# Substitutions in a minibinder against UPF0251 protein SAMN04489757_1733

The target was UPF0251 protein SAMN04489757_1733, from Eubacteriales.

Target sequence: MPRNVKPRMVCSEFKHKVFTSEENQKEYITISVDELEAIRLCDLEGIEQEEAAKRMEISRGTFQRILYSARKKAAKALCEGKGVRIEGGNYIISRGHCRCKPRCKNCSKI

Starting binder sequence: PSEETRRAYRQLMEMKDRVDAVLDGDEPAPAVKDEATALFKGMSDAALAVVRSELETLIEFLEELMRRQQ

Co-folded model of the target and the binder:
């Protein structure tokens, strides 16, 4: 039996869930919602991993594992010309309690 | 989905939990990496079709953790 997996806090729903490759409309890489949130916080918003992990309410170690997986999936999709589907993951939407800095575009109150 | 596919997903999720246990200091990285590698090597083509990429990523992540410890 797996251990209880702590849900990850995600600032808001992602509106765009499917990205299609013109060259390959049959193969998709699935990036989970919590994985994309890790990329958004660290790589798009430039938030340090310790602070990003706090926003997602997970340990820094768990954040690092999720980010590592997310980056590999994104790189694979781009380098191999595959589409991306955003779905799944163990997450909860924060409903405006996100502590994002003013630069964050995805806070539910913006 | 086949029972083999369901088992493969379950095994992947369990391995993710064990990697998190490594990160929490509850399990040793070399032991979990060896088990993940054995799991990978023992899986059929059908099982790998559903979990290969993610399982390979977990193994690579464990290898990177072990490199940092040296």
């Amino acid at each position: 039996m797996p251990r209880n997996v702590k849900p990850r806090m995600v600032c808001s729903e992602f509106k765009h869930k499917v990205f299609t490759s013109e060259e390959n409309q049959k193969e998709y890489i699935t990036i989970s919602v919590d994985e994309l949130e890790a990329i958004r916080l660290c790589d798009l918003e430039g938030i340090e991993q310790e602070e990003a992990a706090k926003r997602m309410e997970i340990s820094r170690g768990t954040f690092q594992r999720i980010l590592y997986s997310a980056r590999k999936k994104a790189a694979k999709a781009l380098c191999e010309g595959k589409g991306v589907r955003i779905e799944g993951g163990n997450y909860i939407i924060s409903r405006g309690h996100c502590r994002c800095k003013p630069r964050c575009k995805n806070c539910s109150k913006i | 989905p086949s029972e083999e596919t369901r088992r493969a997903y379950r095994q992947l999720m369990e391995m993710k939990d064990r990697v998190d246990a490594v990160l929490d200091g509850d399990e040793p990285a070399p032991a979990v990496k060896d088990e993940a590698t054995a799991l990978f090597k023992g899986m059929s083509d059908a099982a790998l079709a559903v979990v290969r990429s993610e399982l390979e990523t977990l193994i690579e992540f464990l290898e990177e953790l072990m490199r940092r410890q040296q």

Every structure and every change in binding described here was predicted by computation, and none was measured.

## D20N, L23Y and S53E

The mutant carrying D20N, L23Y and S53E ranked far worse than the starting design, which remained the incumbent. In the binder's first helix, D20 had rested against target T62 and formed a salt bridge with target R65, while L23 had covered target G61. Binder S53 had made no consistent contact.

The mutant could not be placed reliably on the target. Asparagine lacks the charge needed for the salt bridge, and tyrosine may have been too bulky opposite the glycine, but these effects could not be separated.

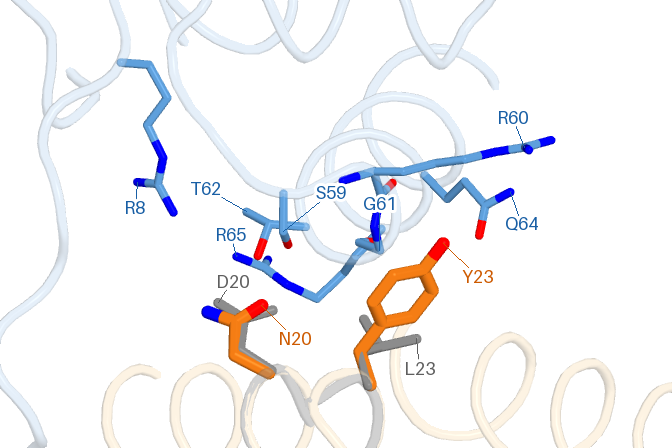
L23Y and D20N laid onto the earlier design's pose near target G61, T62 and R65, with old side chains gray, new ones orange and target residues blue. In every panel, a dashed line is a polar contact in that particular model; the text goes by what most predictions agree on, which may be fewer bonds.

## T5A, L23A and D26E

Combining T5A, L23A and D26E gave a mutant that ranked better and became the incumbent. Binder A23 still touched target G61, and the neighboring binder residue D24 gained hydrogen bonds to target S59 and the backbone of G61. Neither A5 nor E26 of the binder engaged the target consistently. Farther away, binder E54 lost its packing against target K73 and its proximity to the like charge of target E35.

Because glycine has no side chain, a small residue opposite it can let a helix approach closely. That may have brought D24 within hydrogen-bonding reach, although L23A was not tested alone.

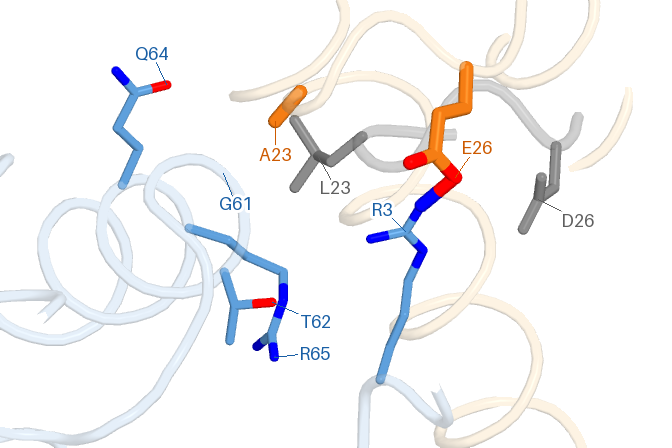
L23A and D26E, shown with target R3, G61, T62, Q64 and R65.

## M13E

With M13E alone, the mutant was expected to be a stronger binder, and the substitution was carried forward. Neither methionine nor glutamate at binder position 13 made a lasting contact with the target, so the contacts did not explain the gain. One possibility is that the added negative charge complemented, from a distance, a target site rich in arginine and lysine.

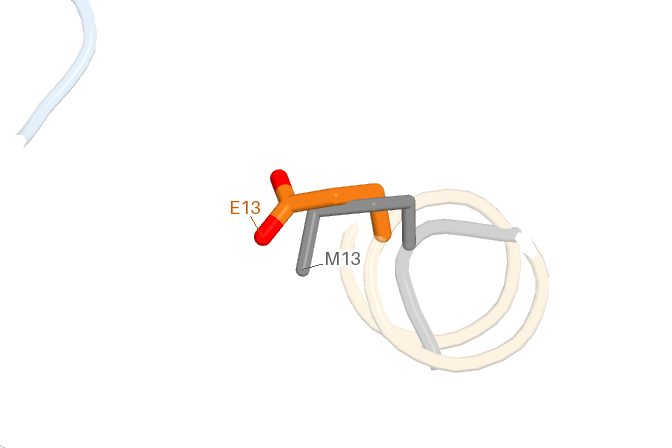
M13E, with no target residue near enough to be drawn.

## D20E and F61H

The pair D20E and F61H ranked far worse than the incumbent. Binder D20 had hydrogen-bonded to target T62 and paired with target R65, while F61, in the binder's third helix, had lain against target Q64, R65 and Y68. No dependable binding arrangement emerged for the mutant.

Glutamate keeps the charge of aspartate but holds it farther from the backbone, and histidine is smaller and more polar than phenylalanine. Either change could have disturbed the fit around target R65.

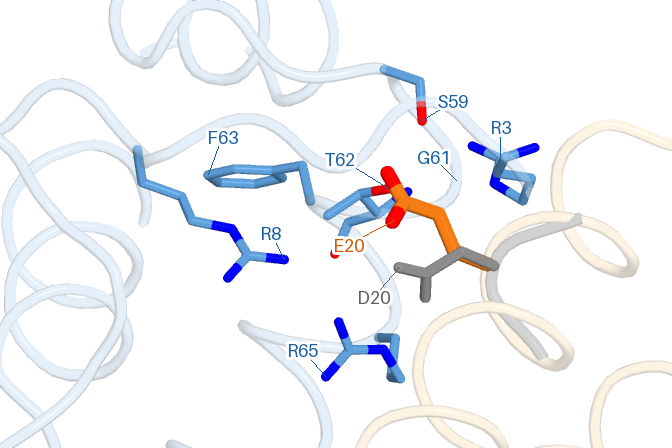
D20E superimposed on the earlier design's pose, near target S59, G61, T62 and R65.

## D17Q and A23I

D17Q together with A23I was expected to make a weaker binder. Binder Q17 reached target R3 and V5, where aspartate had only grazed R3, and binder I23 still met target G61. However, binder D24 lost its hydrogen bonds to target S59 and G61, and binder D20 no longer rested against target R65.

The branched isoleucine plausibly held the helix away from the target. Whatever the cause, new contacts at one position did not make up for the other changes.

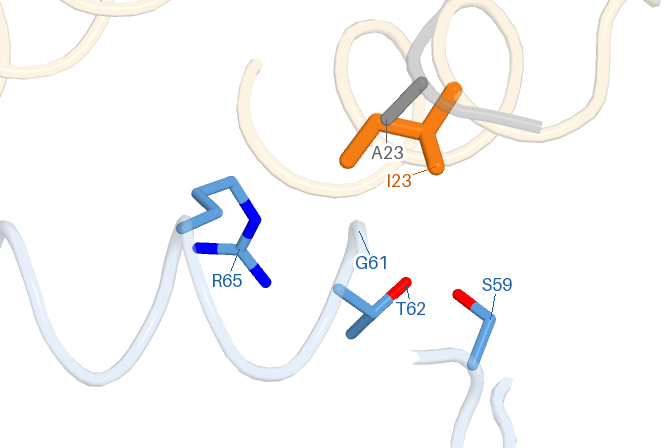
A23I with the old binder laid onto the new pose, beside target S59, G61, T62 and R65.

## D24T

On its own, D24T ranked far worse. The aspartate's hydrogen bonds to target S59 and the G61 backbone disappeared, and threonine merely brushed G61. A new salt bridge between binder D17 and target R3 did not compensate.

This single substitution showed that binder position 24 mattered in itself. A carboxylate can accept hydrogen bonds from a serine hydroxyl and a backbone amide at once, an arrangement that the shorter, neutral threonine apparently could not reproduce.

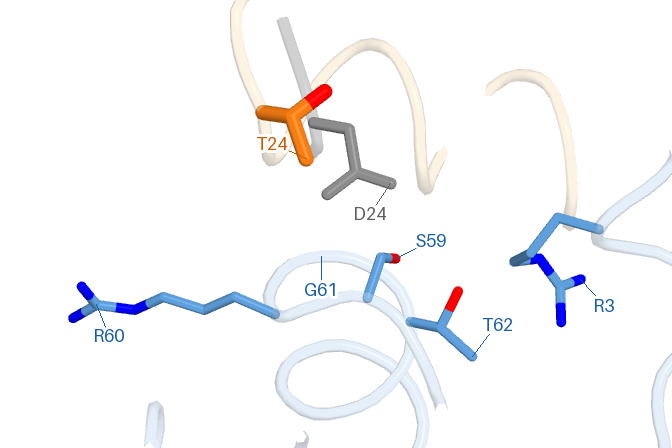
D24T beside target R3, S59, R60, G61 and T62.

## D24E and A38R

The mutant with D24E and A38R ranked worse than the incumbent. Binder E24 kept the hydrogen bond to target S59 and lay against target G61, but no longer bonded to its backbone. Position 38, in the binder's second helix, stayed out of regular contact.

The longer acid probably fitted the site less precisely, though the positive charge added by A38R might also have counted against it.

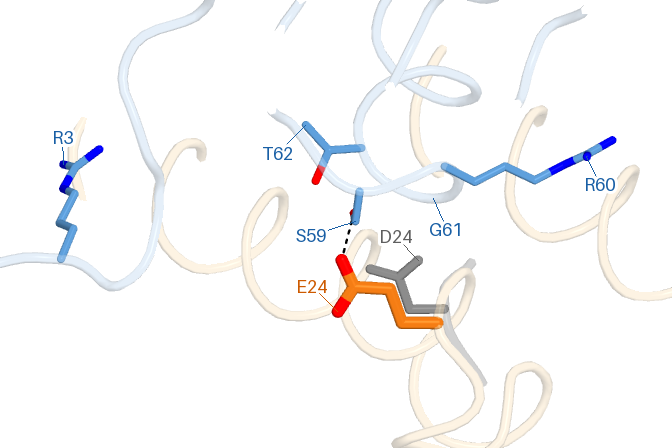
D24E with target R3 and the stretch from S59 to T62.

## V19W

V19W was expected to yield a far weaker binder. Binder V19 had sat against target R65, and with tryptophan in its place the prediction gave no trustworthy complex.

In the incumbent, that arginine was also bordered by binder D20, L58 and F61. A large indole ring probably could not fit among these neighbors without displacing the arginine or disturbing the binder's own helices.

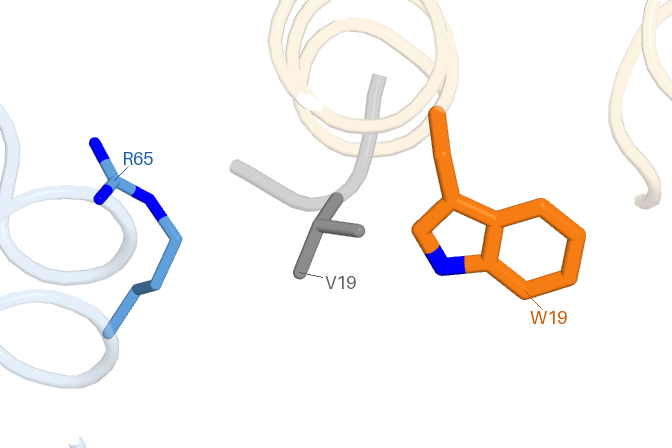
V19W laid onto the earlier design's pose, next to target R65.

## A23L, D24E and F61R

Together, A23L, D24E and F61R ranked far worse. The mutant had no well-defined position on the target, so its new contacts could not be read.

The first two substitutions lengthened side chains that had fitted closely against target S59 and G61. The third replaced the ring lying on target Q64, R65 and Y68 with a positive charge. Crowding in the first patch and repulsion from R65 in the second were both plausible causes.

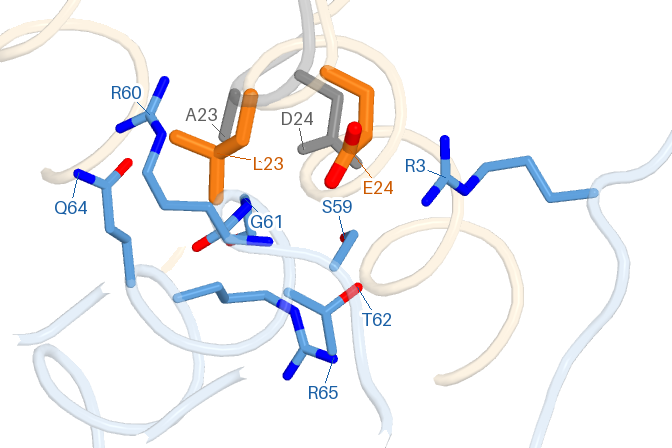
D24E and A23L overlaid on the earlier design's pose, near target S59, R60, G61 and T62.

## D17E, D20T and F61H

A far weaker binder was predicted for D17E, D20T and F61H, and the mutant found no convincing docking position. Binder D17 had only skimmed target R3, whereas binder D20 and F61 had both held target R65.

Threonine could not supply the salt bridge of D20, and histidine offered less nonpolar surface than F61. Those losses seemed likelier causes than the peripheral D17E, but none was isolated.

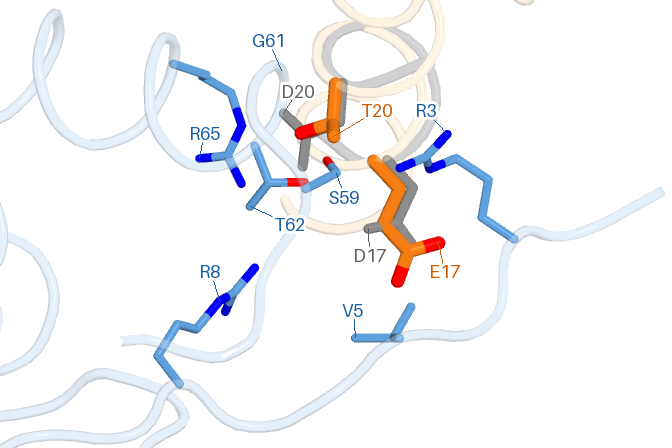
D20T and D17E placed on the earlier design's pose, with target R3, V5, T62 and R65.

## E26Q

The E26Q mutant ranked about the same as the incumbent and was not adopted. Position 26 lay in a binder loop, and neither glutamate nor glutamine there kept up contact with the target. Its charge appeared to matter little, so any benefit from making the binder more acidic probably depended on where the charge sat.

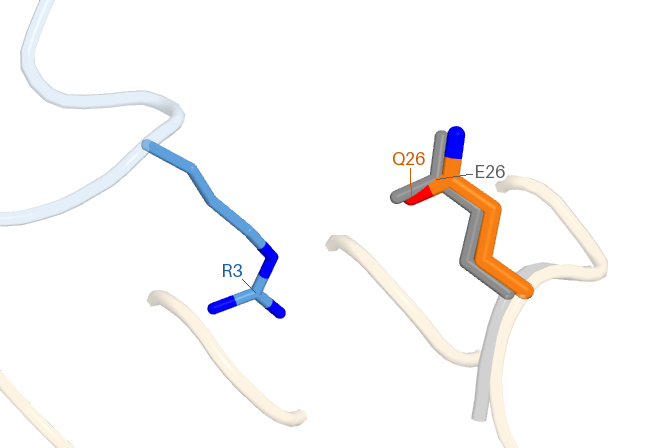
E26Q, shown with target R3.

## A21Y and D24W

Introducing A21Y and D24W made the design rank far worse, with no reliable bound structure. Binder A21 had made only glancing contact with target R3, while binder D24 had hydrogen-bonded to target S59 and G61.

Tryptophan cannot accept those bonds as a carboxylate does, and both substitutions added considerable bulk. Given the D24T result, losing the aspartate may have been enough, and the effect of A21Y remained unknown.

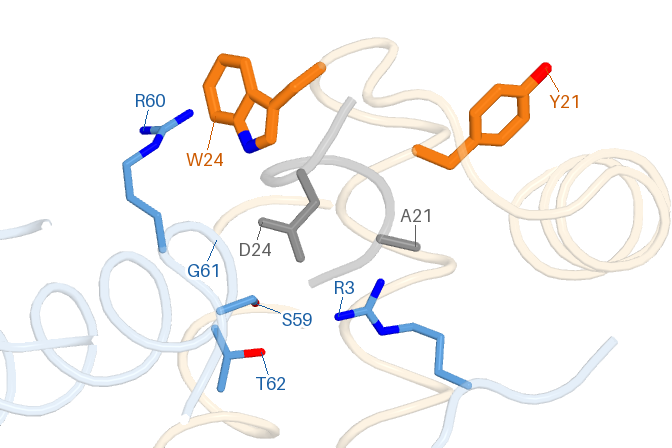
D24W and A21Y laid onto the earlier design's pose, beside target R3, S59 and G61.

## D20H, A21N and F61L

The combination of D20H, A21N and F61L was expected to bind far more weakly. Its placement on the target was too uncertain to interpret.

Histidine removed the negative charge that had faced target R65, leucine removed the flat ring against target Q64, R65 and Y68, and asparagine altered a position at the fringe near target R3. Since binder D20 and F61 again changed together, their separate importance stayed unresolved.

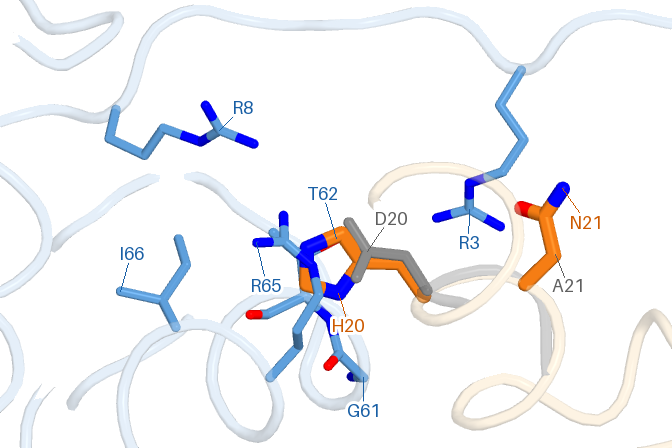
D20H and A21N superimposed on the earlier design's pose, near target R3, T62 and R65.

## K16Y and D24E

K16Y paired with D24E ranked far worse. Binder K16 had touched target R65 despite their like charges, and tyrosine preserved the contact without that repulsion. Binder E24, however, only grazed target S59, R60 and G61, and the aspartate's hydrogen bonds were gone.

Their loss probably outweighed any electrostatic relief. The drop was larger than with D24E and A38R, so the tyrosine may also have affected how the helix sat.

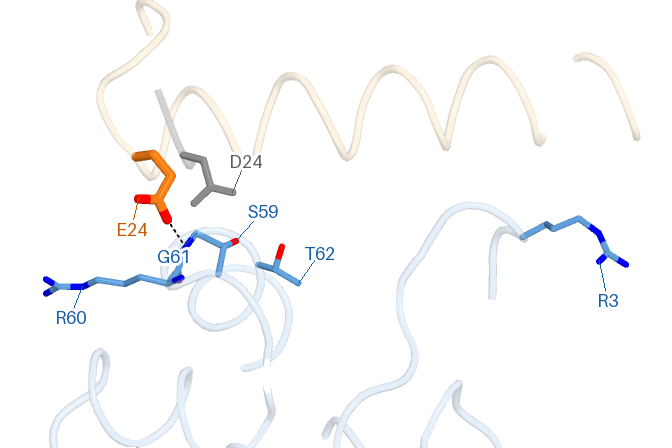
D24E among target R3, S59, R60, G61 and T62.

## T57I and E60D

The mutant bearing T57I and E60D, both in the binder's third helix, ranked better and became the incumbent. Binder I57 retained the threonine's contacts with target Y68 and S69 and extended to target K73. Binder D60 kept the salt bridge to target K72, and now also lay against target Y68 and hydrogen-bonded to it.

Isoleucine likely suited the tyrosine ring and the hydrocarbon stem of K73, while the shorter acid seemed well placed between Y68 and K72. Either substitution, or both, could have produced the gain.

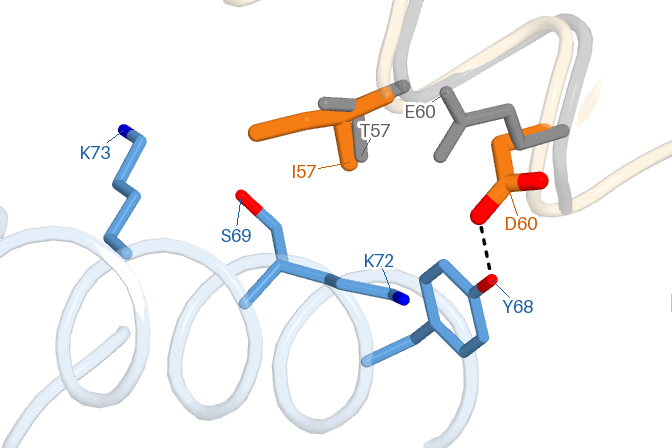
T57I and E60D with target Y68, S69, K72 and K73.

## E3A, F40Y and E54D

E3A, F40Y and E54D left predicted binding essentially unchanged, and the incumbent stayed. Binder positions 3 and 40 had no persistent target contacts before or after. Binder D54 preserved the salt bridge to target K73 and avoided the nearby negative charge of target E35, which E54 approached in the incumbent. Easing that apparent repulsion brought no net benefit in this combination.

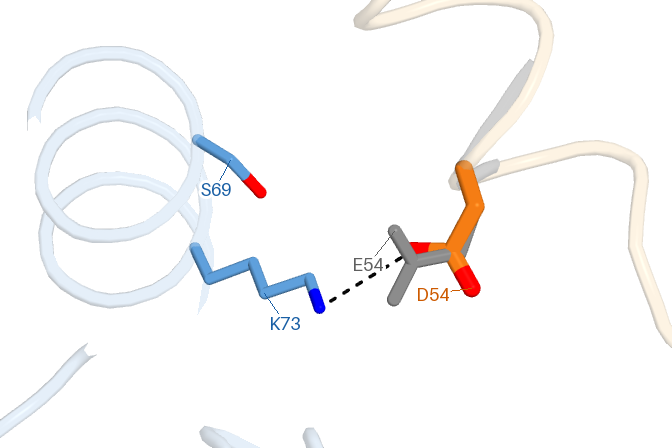
E54D beside target S69 and K73.

## E54D, D60E and R68E

With E54D, D60E and R68E, the mutant ranked roughly level with the incumbent and was set aside. Binder D54 again paired with target K73, and binder position 68 only brushed target Q64 with either charge. Binder E60 lost the hydrogen bond to target Y68 but still touched that residue and paired with target K72.

This suggested that the hydrogen bond was dispensable and that T57I may have supplied much of the earlier gain, although the accompanying substitutions could have masked a loss.

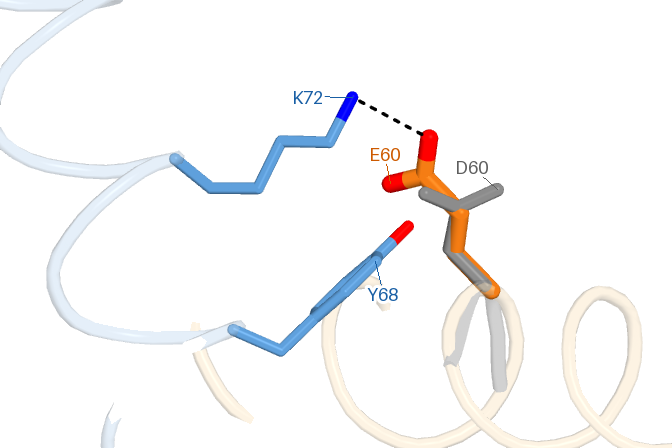
D60E, shown with target Y68 and K72.

## A5V, D24E and A47D

The A5V, D24E and A47D mutant was expected to be a weaker binder. Binder positions 5 and 47 remained out of consistent contact. This time binder E24 kept the bond to the backbone of target G61 but lost the one to target S59. Across the interface, binder D60 lost its hydrogen bond to target Y68 and its salt bridge to target K72.

Glutamate again failed to reproduce the aspartate's full bonding pattern, and accommodating it may have shifted the whole binder.

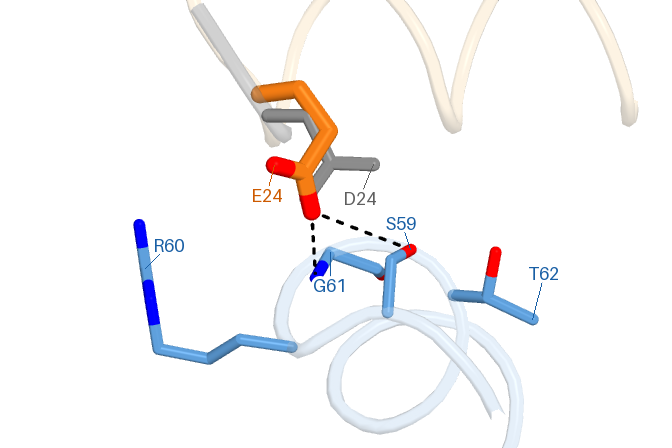
D24E next to target S59, R60, G61 and T62.

## D20Y and D60R

D20Y with D60R ranked far worse, and no credible complex was predicted. Binder D20 had engaged target T62 and R65, and binder D60 had engaged target Y68 and K72.

One acid became a bulky neutral ring, and the other became a positive charge facing a lysine. Removing salt bridges from both contacting helices probably contributed to the outcome.

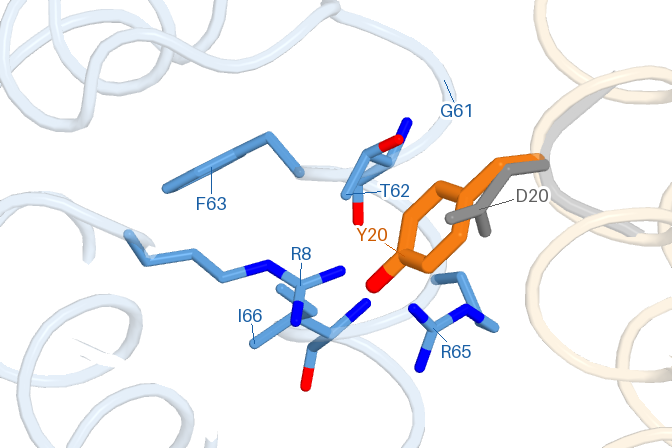
D20Y laid onto the earlier design's pose, near target R8, T62, R65 and I66.

## The final design

The best design overall was the incumbent established by T57I and E60D, which also carried T5A, M13E, L23A and D26E. It ranked far better than the starting design, and its interface was predicted with confidence.

Final binder sequence: PSEEARRAYRQLEEMKDRVDAVADGEEPAPAVKDEATALFKGMSDAALAVVRSELEILIDFLEELMRRQQ

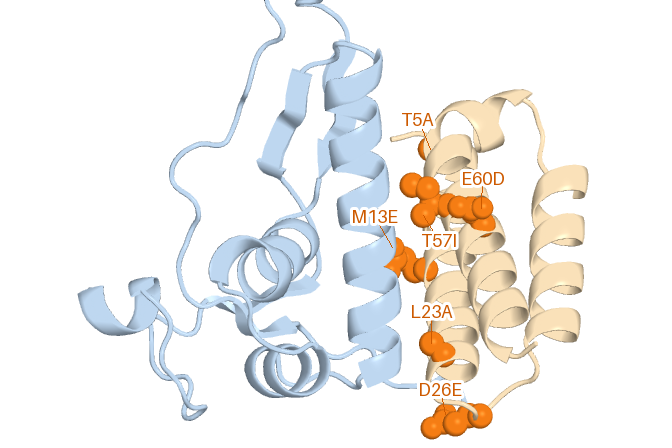
The whole final complex, with the target pale blue, the binder pale orange and side chains that differ from the start as orange spheres.

## What this target wants from a binder

On the binder's first helix, the predictions favored compact side chains. Aspartate at position 24 bonded to both target S59 and the G61 backbone, and every mutant replacing it ranked lower, even with glutamate. Alanine appeared to suit position 23, opposite target G61, and valine at 19 was strongly preferred over tryptophan.

Around target R65, the favored designs kept binder D20 for its charge and its hydrogen bond to target T62, with binder V19, L58 and F61 providing nonpolar contact. Every mutant altering D20 or F61 ranked far worse, though neither residue was changed alone.

On the third helix, the predictions favored isoleucine at 57 against target Y68, S69 and K73, flanked by acids at 54 and 60 facing target K73 and K72. Either aspartate or glutamate seemed acceptable at those flanking positions. Glutamate at binder position 13 also helped, without a direct contact.

The changes to avoid, by these predictions, were added bulk at binder positions 19 and 23, replacement of D20, D24 or F61, and probably new positive charges facing the target's arginines and lysines.